User: The target is L-threonylcarbamoyladenylate synthase from Gammaproteobacteria.

Target sequence: MTSAPHTSARVLTLGGIIAHQTDTVFGFACLPQEPILRRLAAIKQRAPQRGFILLAASIDQLDPYIDGRAEELERLTQVPSVPTTWLVTAAQNLPPSLLGEHNKIAVRLVCQQTLVALCRQVGPIASTSANISQQDTCADTAQLRTMFGPQIDYIETHAVAGTGQASRIIDCLSQEIIRA

Starting minibinder: MESDREAMEEFLEEHGDRLADRLLEEYREYAAQGNAESAEFIARQYRILIRLMDGDLSALDEIN

Computed backbone of the complex, before any changes:
């Protein structure tokens, strides 16, 4: 293992916010703890009601965050052909900023090796695109440093293949496509 | 591949002071707001980081 996932893992574990390439777009990440989530929302100038996506390496990591019906859990075991964020029935007492004003939590099971290794080491992580809310996502680390450098604790440079497009979003129980 | 100790020492040398300053500022902001639960969470992370920076790597056992 290179040192890249270890540095990101250490920053996350100590309560920091990282920027890194994900399986979709360049994103910000932090542990799903309310104090850190509020800081991330402020960096993005995002309303707290919007919530975040929870990335995980396995369904077991999601157990504290979901109250999934058997059908939802079964669908989460299936590997989608494209990066897919599922809206799943949320557990009680989640950090308010993670869930926002919704009763469903947005989760994505990652398959890319570096993201899997990161989540295995630190647990599930809250994730959002690397941009000011409603603006284009940063295309590379140089742009990210210019826009966010003082506010982000670590910018991961380890290469990860990403689609360049935000994930689709599907309500897991109803199968309604919220975003294609 | 570097050991976890070497990776942690390099991280602390390169990033530790900045992260410590950020955690302290966040602590002060939450304390000023009267948000004791958030302030205590941040204070715990800060104390762990300071112990690590002082060479006490056993502080890693308190991260959860």

Model: All structures and outcomes here come from computation, not from experimental measurement.

User: Binder M8, in helix 1, rests against the target's R10. Suppose M8→F is introduced. What happens to predicted binding?

Model: It improves greatly, and this candidate becomes the incumbent. F8 keeps R10 and also reaches target T7 and L14, probably because a broad, rigid ring covers this face of the target helix better than a flexible methionine. Binder D4, F11 and L19 also gain contacts with target H6, D153 and G16, respectively.

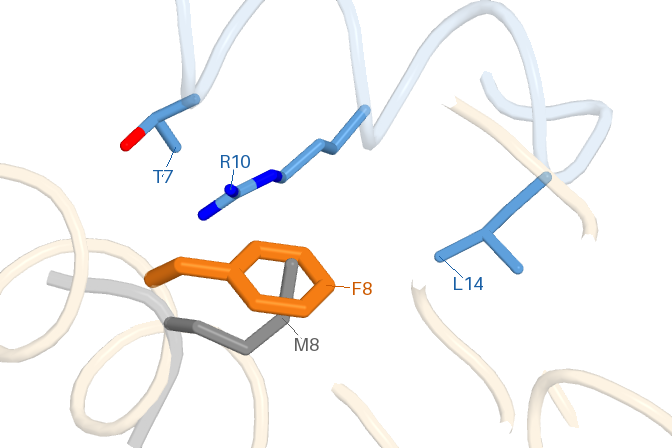
M8→F near target T7, R10 and L14, with the old binder laid onto the new pose, the old side chain gray, the new one orange and target residues blue. These views use one predicted model apiece and draw its polar contacts as dashes; the text follows the consensus of the predictions, so the two can differ.

User: Binder D4, early in helix 1, touches target H6. Is the D4→F variant expected to bind worse?

Model: Yes, much worse. F4 still meets H6, but binder F11 loses target D153, L19 loses G16 and I63 loses R10, while other contacts form. The ring may be a poor substitute for a small, charged group here.

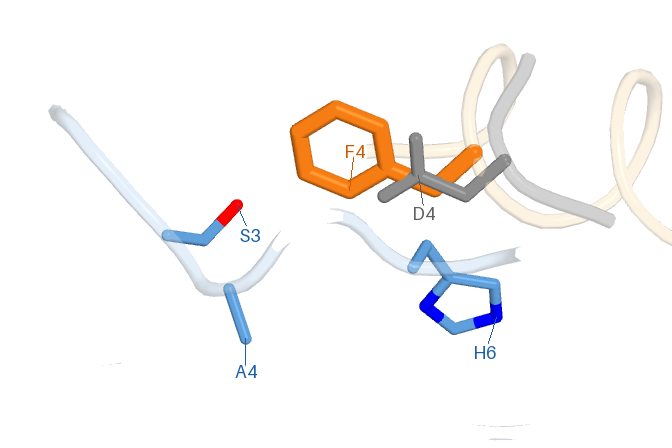
D4→F beside target S3, A4 and H6.

User: Does D4→A, at that same contact with target H6, represent a predicted improvement?

Model: No, a large regression. A4 also touches H6, and binder L19 again loses target G16. Since both a small and a large hydrophobic residue do badly, aspartate's charge or polarity probably matters, though the contacts don't show how.

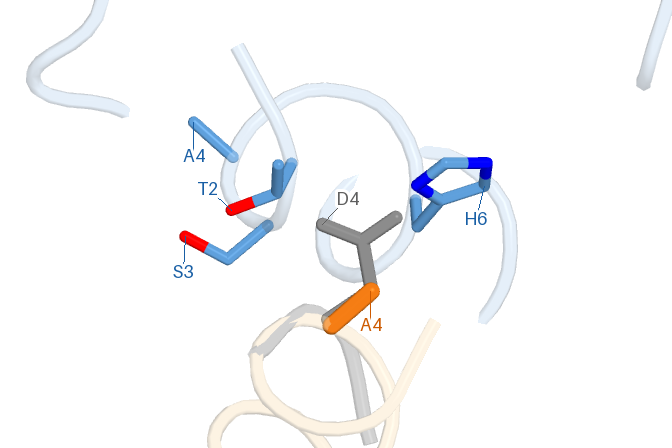
D4→A beside target T2, S3, A4 and H6.

User: Binder I63, in helix 3, lies against target R10, T13 and L14. What would I63→L do to binding?

Model: Little change is predicted, so the incumbent stays. L63 touches the same residues, suggesting that either branching pattern supplies enough hydrophobic surface.

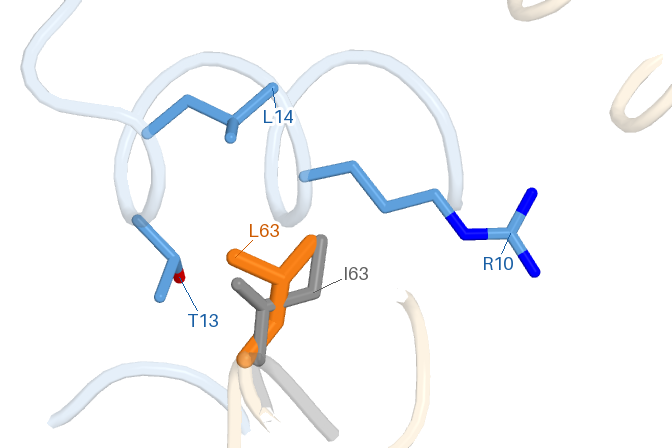
I63→L with target R10, T13 and L14.

User: The next candidate combines R5→Y, R22→D and L52→I. In helix 1, binder R5 grazes target R10, while R22 forms a salt bridge with D153, hydrogen-bonds to the P150 backbone and touches the like-charged R39. L52, in helix 2, contacts target L14. Is modelled binding worse?

Model: Yes, far worse, and the binder has no reliable placement on the target. An aspartate facing target D153 could turn attraction into repulsion, but these simultaneous substitutions can't be judged separately.

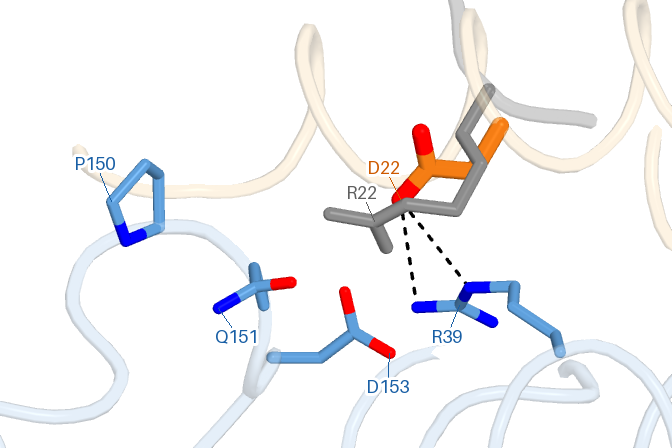
R22→D with target R39, P150, Q151 and D153.

User: Binder R18, in helix 1, leans on target P150. Does R18→S improve predicted binding?

Model: No, it weakens it. S18 makes no lasting contact with the target. Serine is probably too short to reach the loop that arginine's long chain touches.

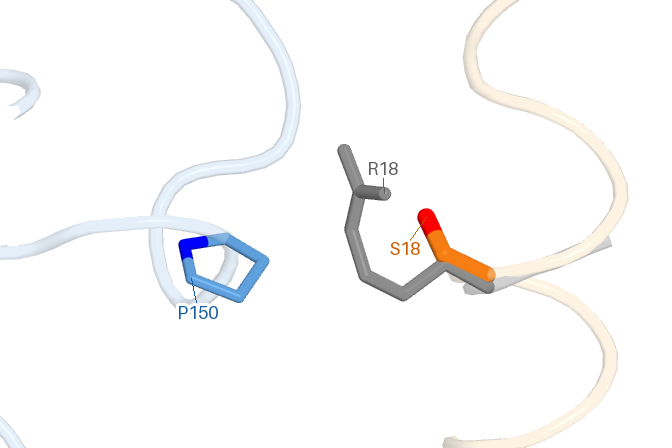
R18→S near target P150.

User: Suppose L19→R, R22→M and E26→M go into helix 1 together. Binder L19 touches target G16, R22 engages P150, D153 and R39, and E26 forms a salt bridge with R39. What happens?

Model: Predicted binding falls sharply, and no dependable pose emerges. The candidate removes the charges that pair with target D153 and R39 and puts a charge in place of a hydrophobic contact. Any of these could be responsible.

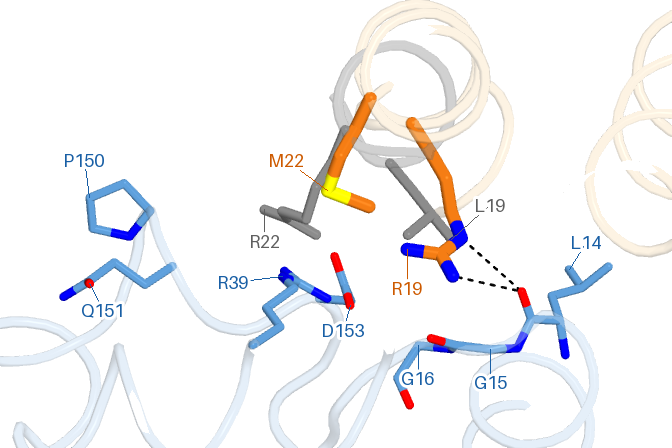
L19→R and R22→M with target L14, G16, R39 and D153.

User: Binder F8 covers target T7, R10 and L14. Is the F8→Y variant predicted to bind worse?

Model: Yes, worse. Y8 retains only R10, and binder F11 shifts onto target T7, R10 and L14, leaving D153. The added hydroxyl may be awkward to accommodate on this largely nonpolar patch, forcing the helix to sit differently.

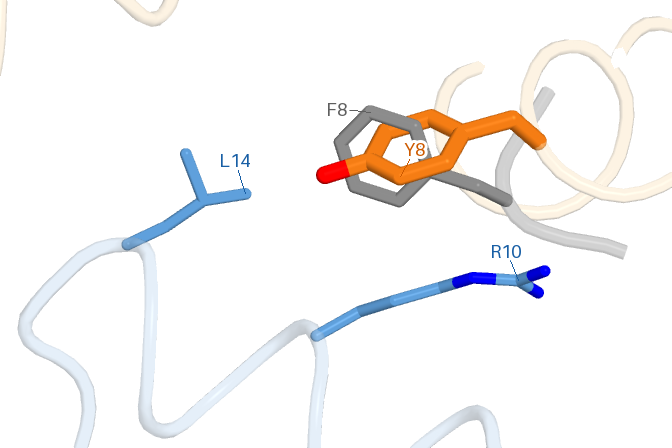
F8→Y near target R10 and L14, with the old binder laid onto the new pose.

User: Binder Q45, in helix 2, hydrogen-bonds to the backbone of target T13 and touches L14. Is Q45→N an improvement?

Model: No, a predicted regression. N45 keeps L14 but loses the hydrogen bond, and binder S38 comes away from target P35. Asparagine offers the same amide on a chain one carbon shorter, so reach is the likely problem.

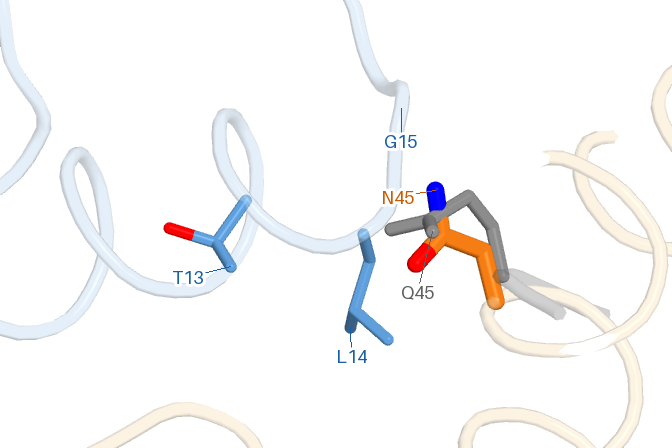
Q45→N with target T13, L14 and G15.

User: Binder R22 pairs with target D153 and bonds to the P150 backbone, close to R39. What would R22→E do on its own?

Model: Binding is expected to weaken greatly, and the model cannot settle on a pose. Glutamate might seem suited to target R39, but it would repel D153 and cannot donate a hydrogen bond to the backbone. The acidic loop residue appears to be the partner that counts.

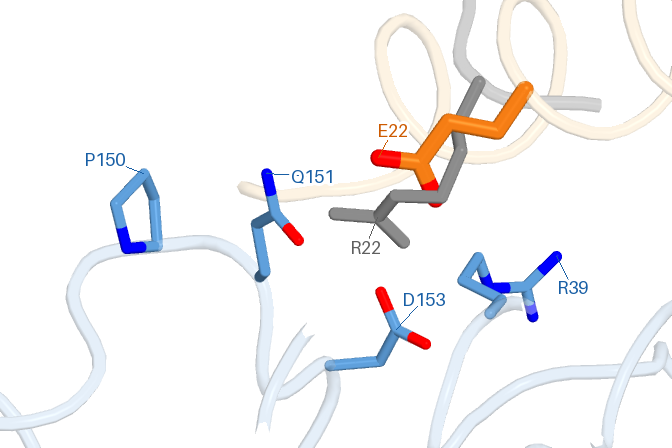
R22→E with target R39, P150, Q151 and D153.

User: Consider F8→Q, L19→V and I42→P together. Binder F8 contacts target T7, R10 and L14, L19 contacts G16, and I42, in helix 2, contacts P35. Is predicted binding worse?

Model: Yes, much worse, with no trustworthy pose. Losing the ring, shortening the leucine and putting a proline inside a helix are all plausible causes, and this candidate doesn't distinguish among them.

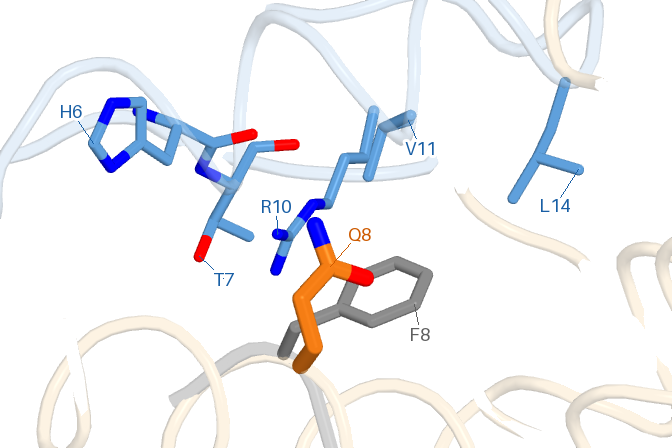
F8→Q near target T7, R10, V11 and L14, with the variant laid onto the earlier design's pose.

User: Binder F11, in helix 1, sits against target V11, D153 and Y154. Does F11→T improve the modelled binding?

Model: No, it is a large regression, and the binder's position becomes uncertain. The ring spans a target helix and the neighboring loop, a gap that small, polar threonine probably cannot fill.

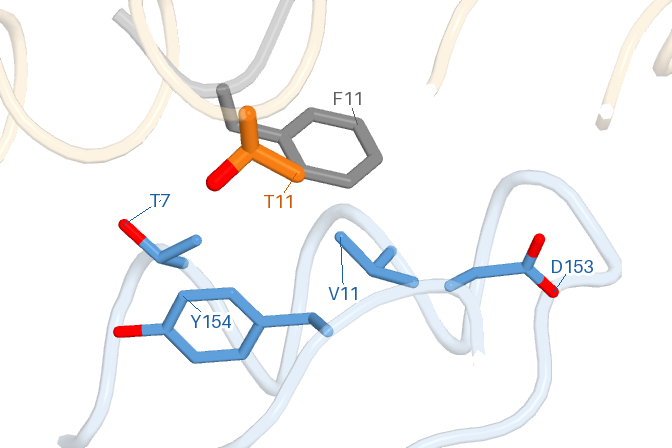
F11→T with target T7, V11, D153 and Y154.

User: Suppose Q45→R replaces the binder glutamine that bonds to the target's T13 backbone and touches L14. What happens to binding?

Model: It is predicted to improve, and this candidate becomes the incumbent, carrying F8 and R45. Arginine keeps both interactions, while binder I63 loses target R10. The contacts don't explain the gain, but a long, positively charged hydrogen-bond donor may suit the backbone carbonyls at the end of this target helix.

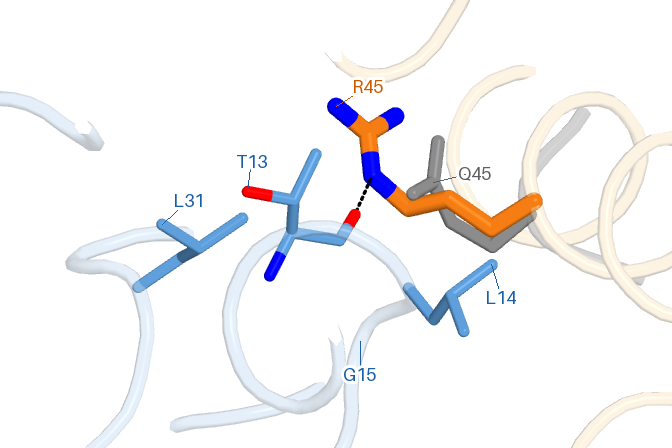
Q45→R with target T13, L14, G15 and L31.

User: Binder F41, in helix 2, nestles against target Q33, P35 and I36. Is F41→M expected to bind worse?

Model: Yes, far worse. M41 only brushes Q33. Binder S38 and I42 lose target P35, and L52 loses L14, although helix 1 picks up contacts. The ring probably seats helix 2 in a way that a slimmer hydrophobic chain cannot.

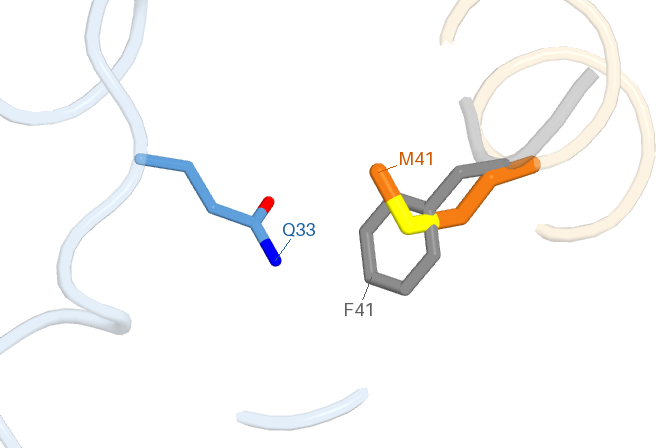
F41→M near target Q33, with the old binder laid onto the new pose.

User: In the incumbent, binder F8 touches target R10 and L14, and its backbone hydrogen-bonds to T7. Does F8→S represent an improvement?

Model: No, predicted binding is much weaker. S8 hydrogen-bonds to R10 but gives up T7 and L14, and binder R18 trades target P150 for backbone bonds to G149 and I152. The new hydrogen bonds apparently cannot replace the ring's nonpolar coverage.

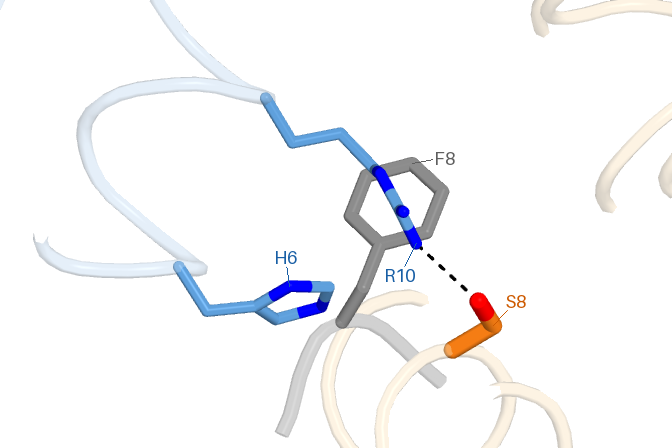
F8→S near target H6 and R10, with the old binder laid onto the new pose.

User: What would happen with R22→K, where the binder arginine engages target D153, R39 and the P150 backbone?

Model: Probably little change in computed binding, so the incumbent keeps R22. K22 preserves those contacts and adds a bond to the target's Q151 backbone, while binder S38 and F41 lose P35. Unlike glutamate, lysine retains the positive charge, which seems to be the main requirement.

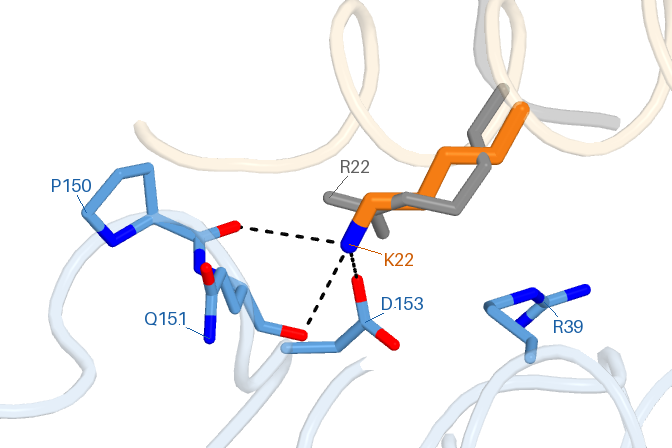
R22→K with target R39, P150, Q151 and D153.

User: Now take A7→E, R22→K and I42→L together. Binder A7, in helix 1, barely reaches target T7, R22 engages D153, R39 and P150, and I42 touches P35. Is this candidate predicted to bind worse?

Model: No, better, and it becomes the incumbent with all three substitutions. E7 touches and hydrogen-bonds to target Y154. K22 keeps D153 and R39 and bonds to the Q151 backbone, and L42 stays on P35. Binder F41 exchanges target P35 for L31, and I48 loses L14. The bond to Y154 is a plausible contributor, and R22→K alone changes little, but no single substitution can be given the credit.

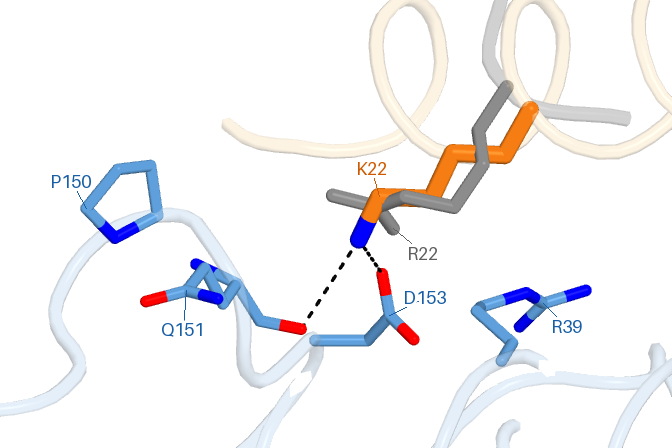
R22→K, from the combined candidate, with target R39, P150, Q151 and D153.

User: Binder I63 now touches target T13 and L14. Does I63→L improve on this incumbent?

Model: No; predicted binding is neither better nor worse, so I63 stays. L63 holds the same contacts, though binder E7 packs less closely against target Y154. The position again seems to accept either isomer.

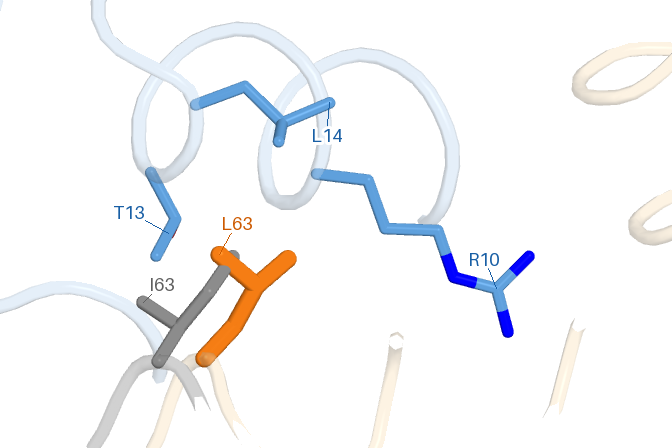
I63→L in the updated incumbent, with target R10, T13 and L14.

User: Which design is best overall, and what does this target want from a binder?

Model: The best carries A7→E, M8→F, R22→K, I42→L and Q45→R. Its interface is modelled with confidence, and its predicted binding is far better than the starting design's.

Final sequence: MESDREEFEEFLEEHGDRLADKLLEEYREYAAQGNAESAEFLARRYRILIRLMDGDLSALDEIN

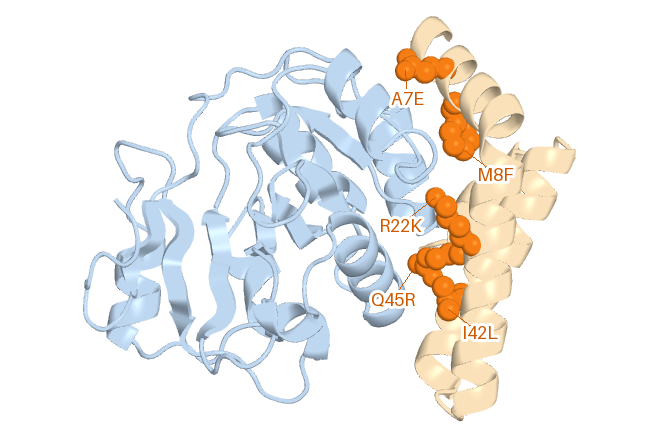
The final complex, with the target pale blue, the binder pale orange and side chains that differ from the start as orange spheres.

The predictions favor phenylalanine at binder positions 8, 11 and 41: F8 over target R10 and L14, F11 between V11 and Y154, and F41 against L31, Q33 and I36. Binder L49, L52 and I63 add hydrophobic cover around target L14, with leucine equally acceptable at 63.

Around that core, they favor arginine or lysine at binder 22 for target D153, a long hydrogen-bond donor at 45 for the T13 backbone, with arginine the best tried, and retention of D4 and R18. Binder E26 pairs with target R39, E7 bonds to Y154 and L42 touches P35, though none is tested alone.

They disfavor shrinking any of the three rings, adding a hydroxyl to F8, placing an acid at 22, shortening the side chains at 18 or 45, and putting a hydrophobic residue at 4.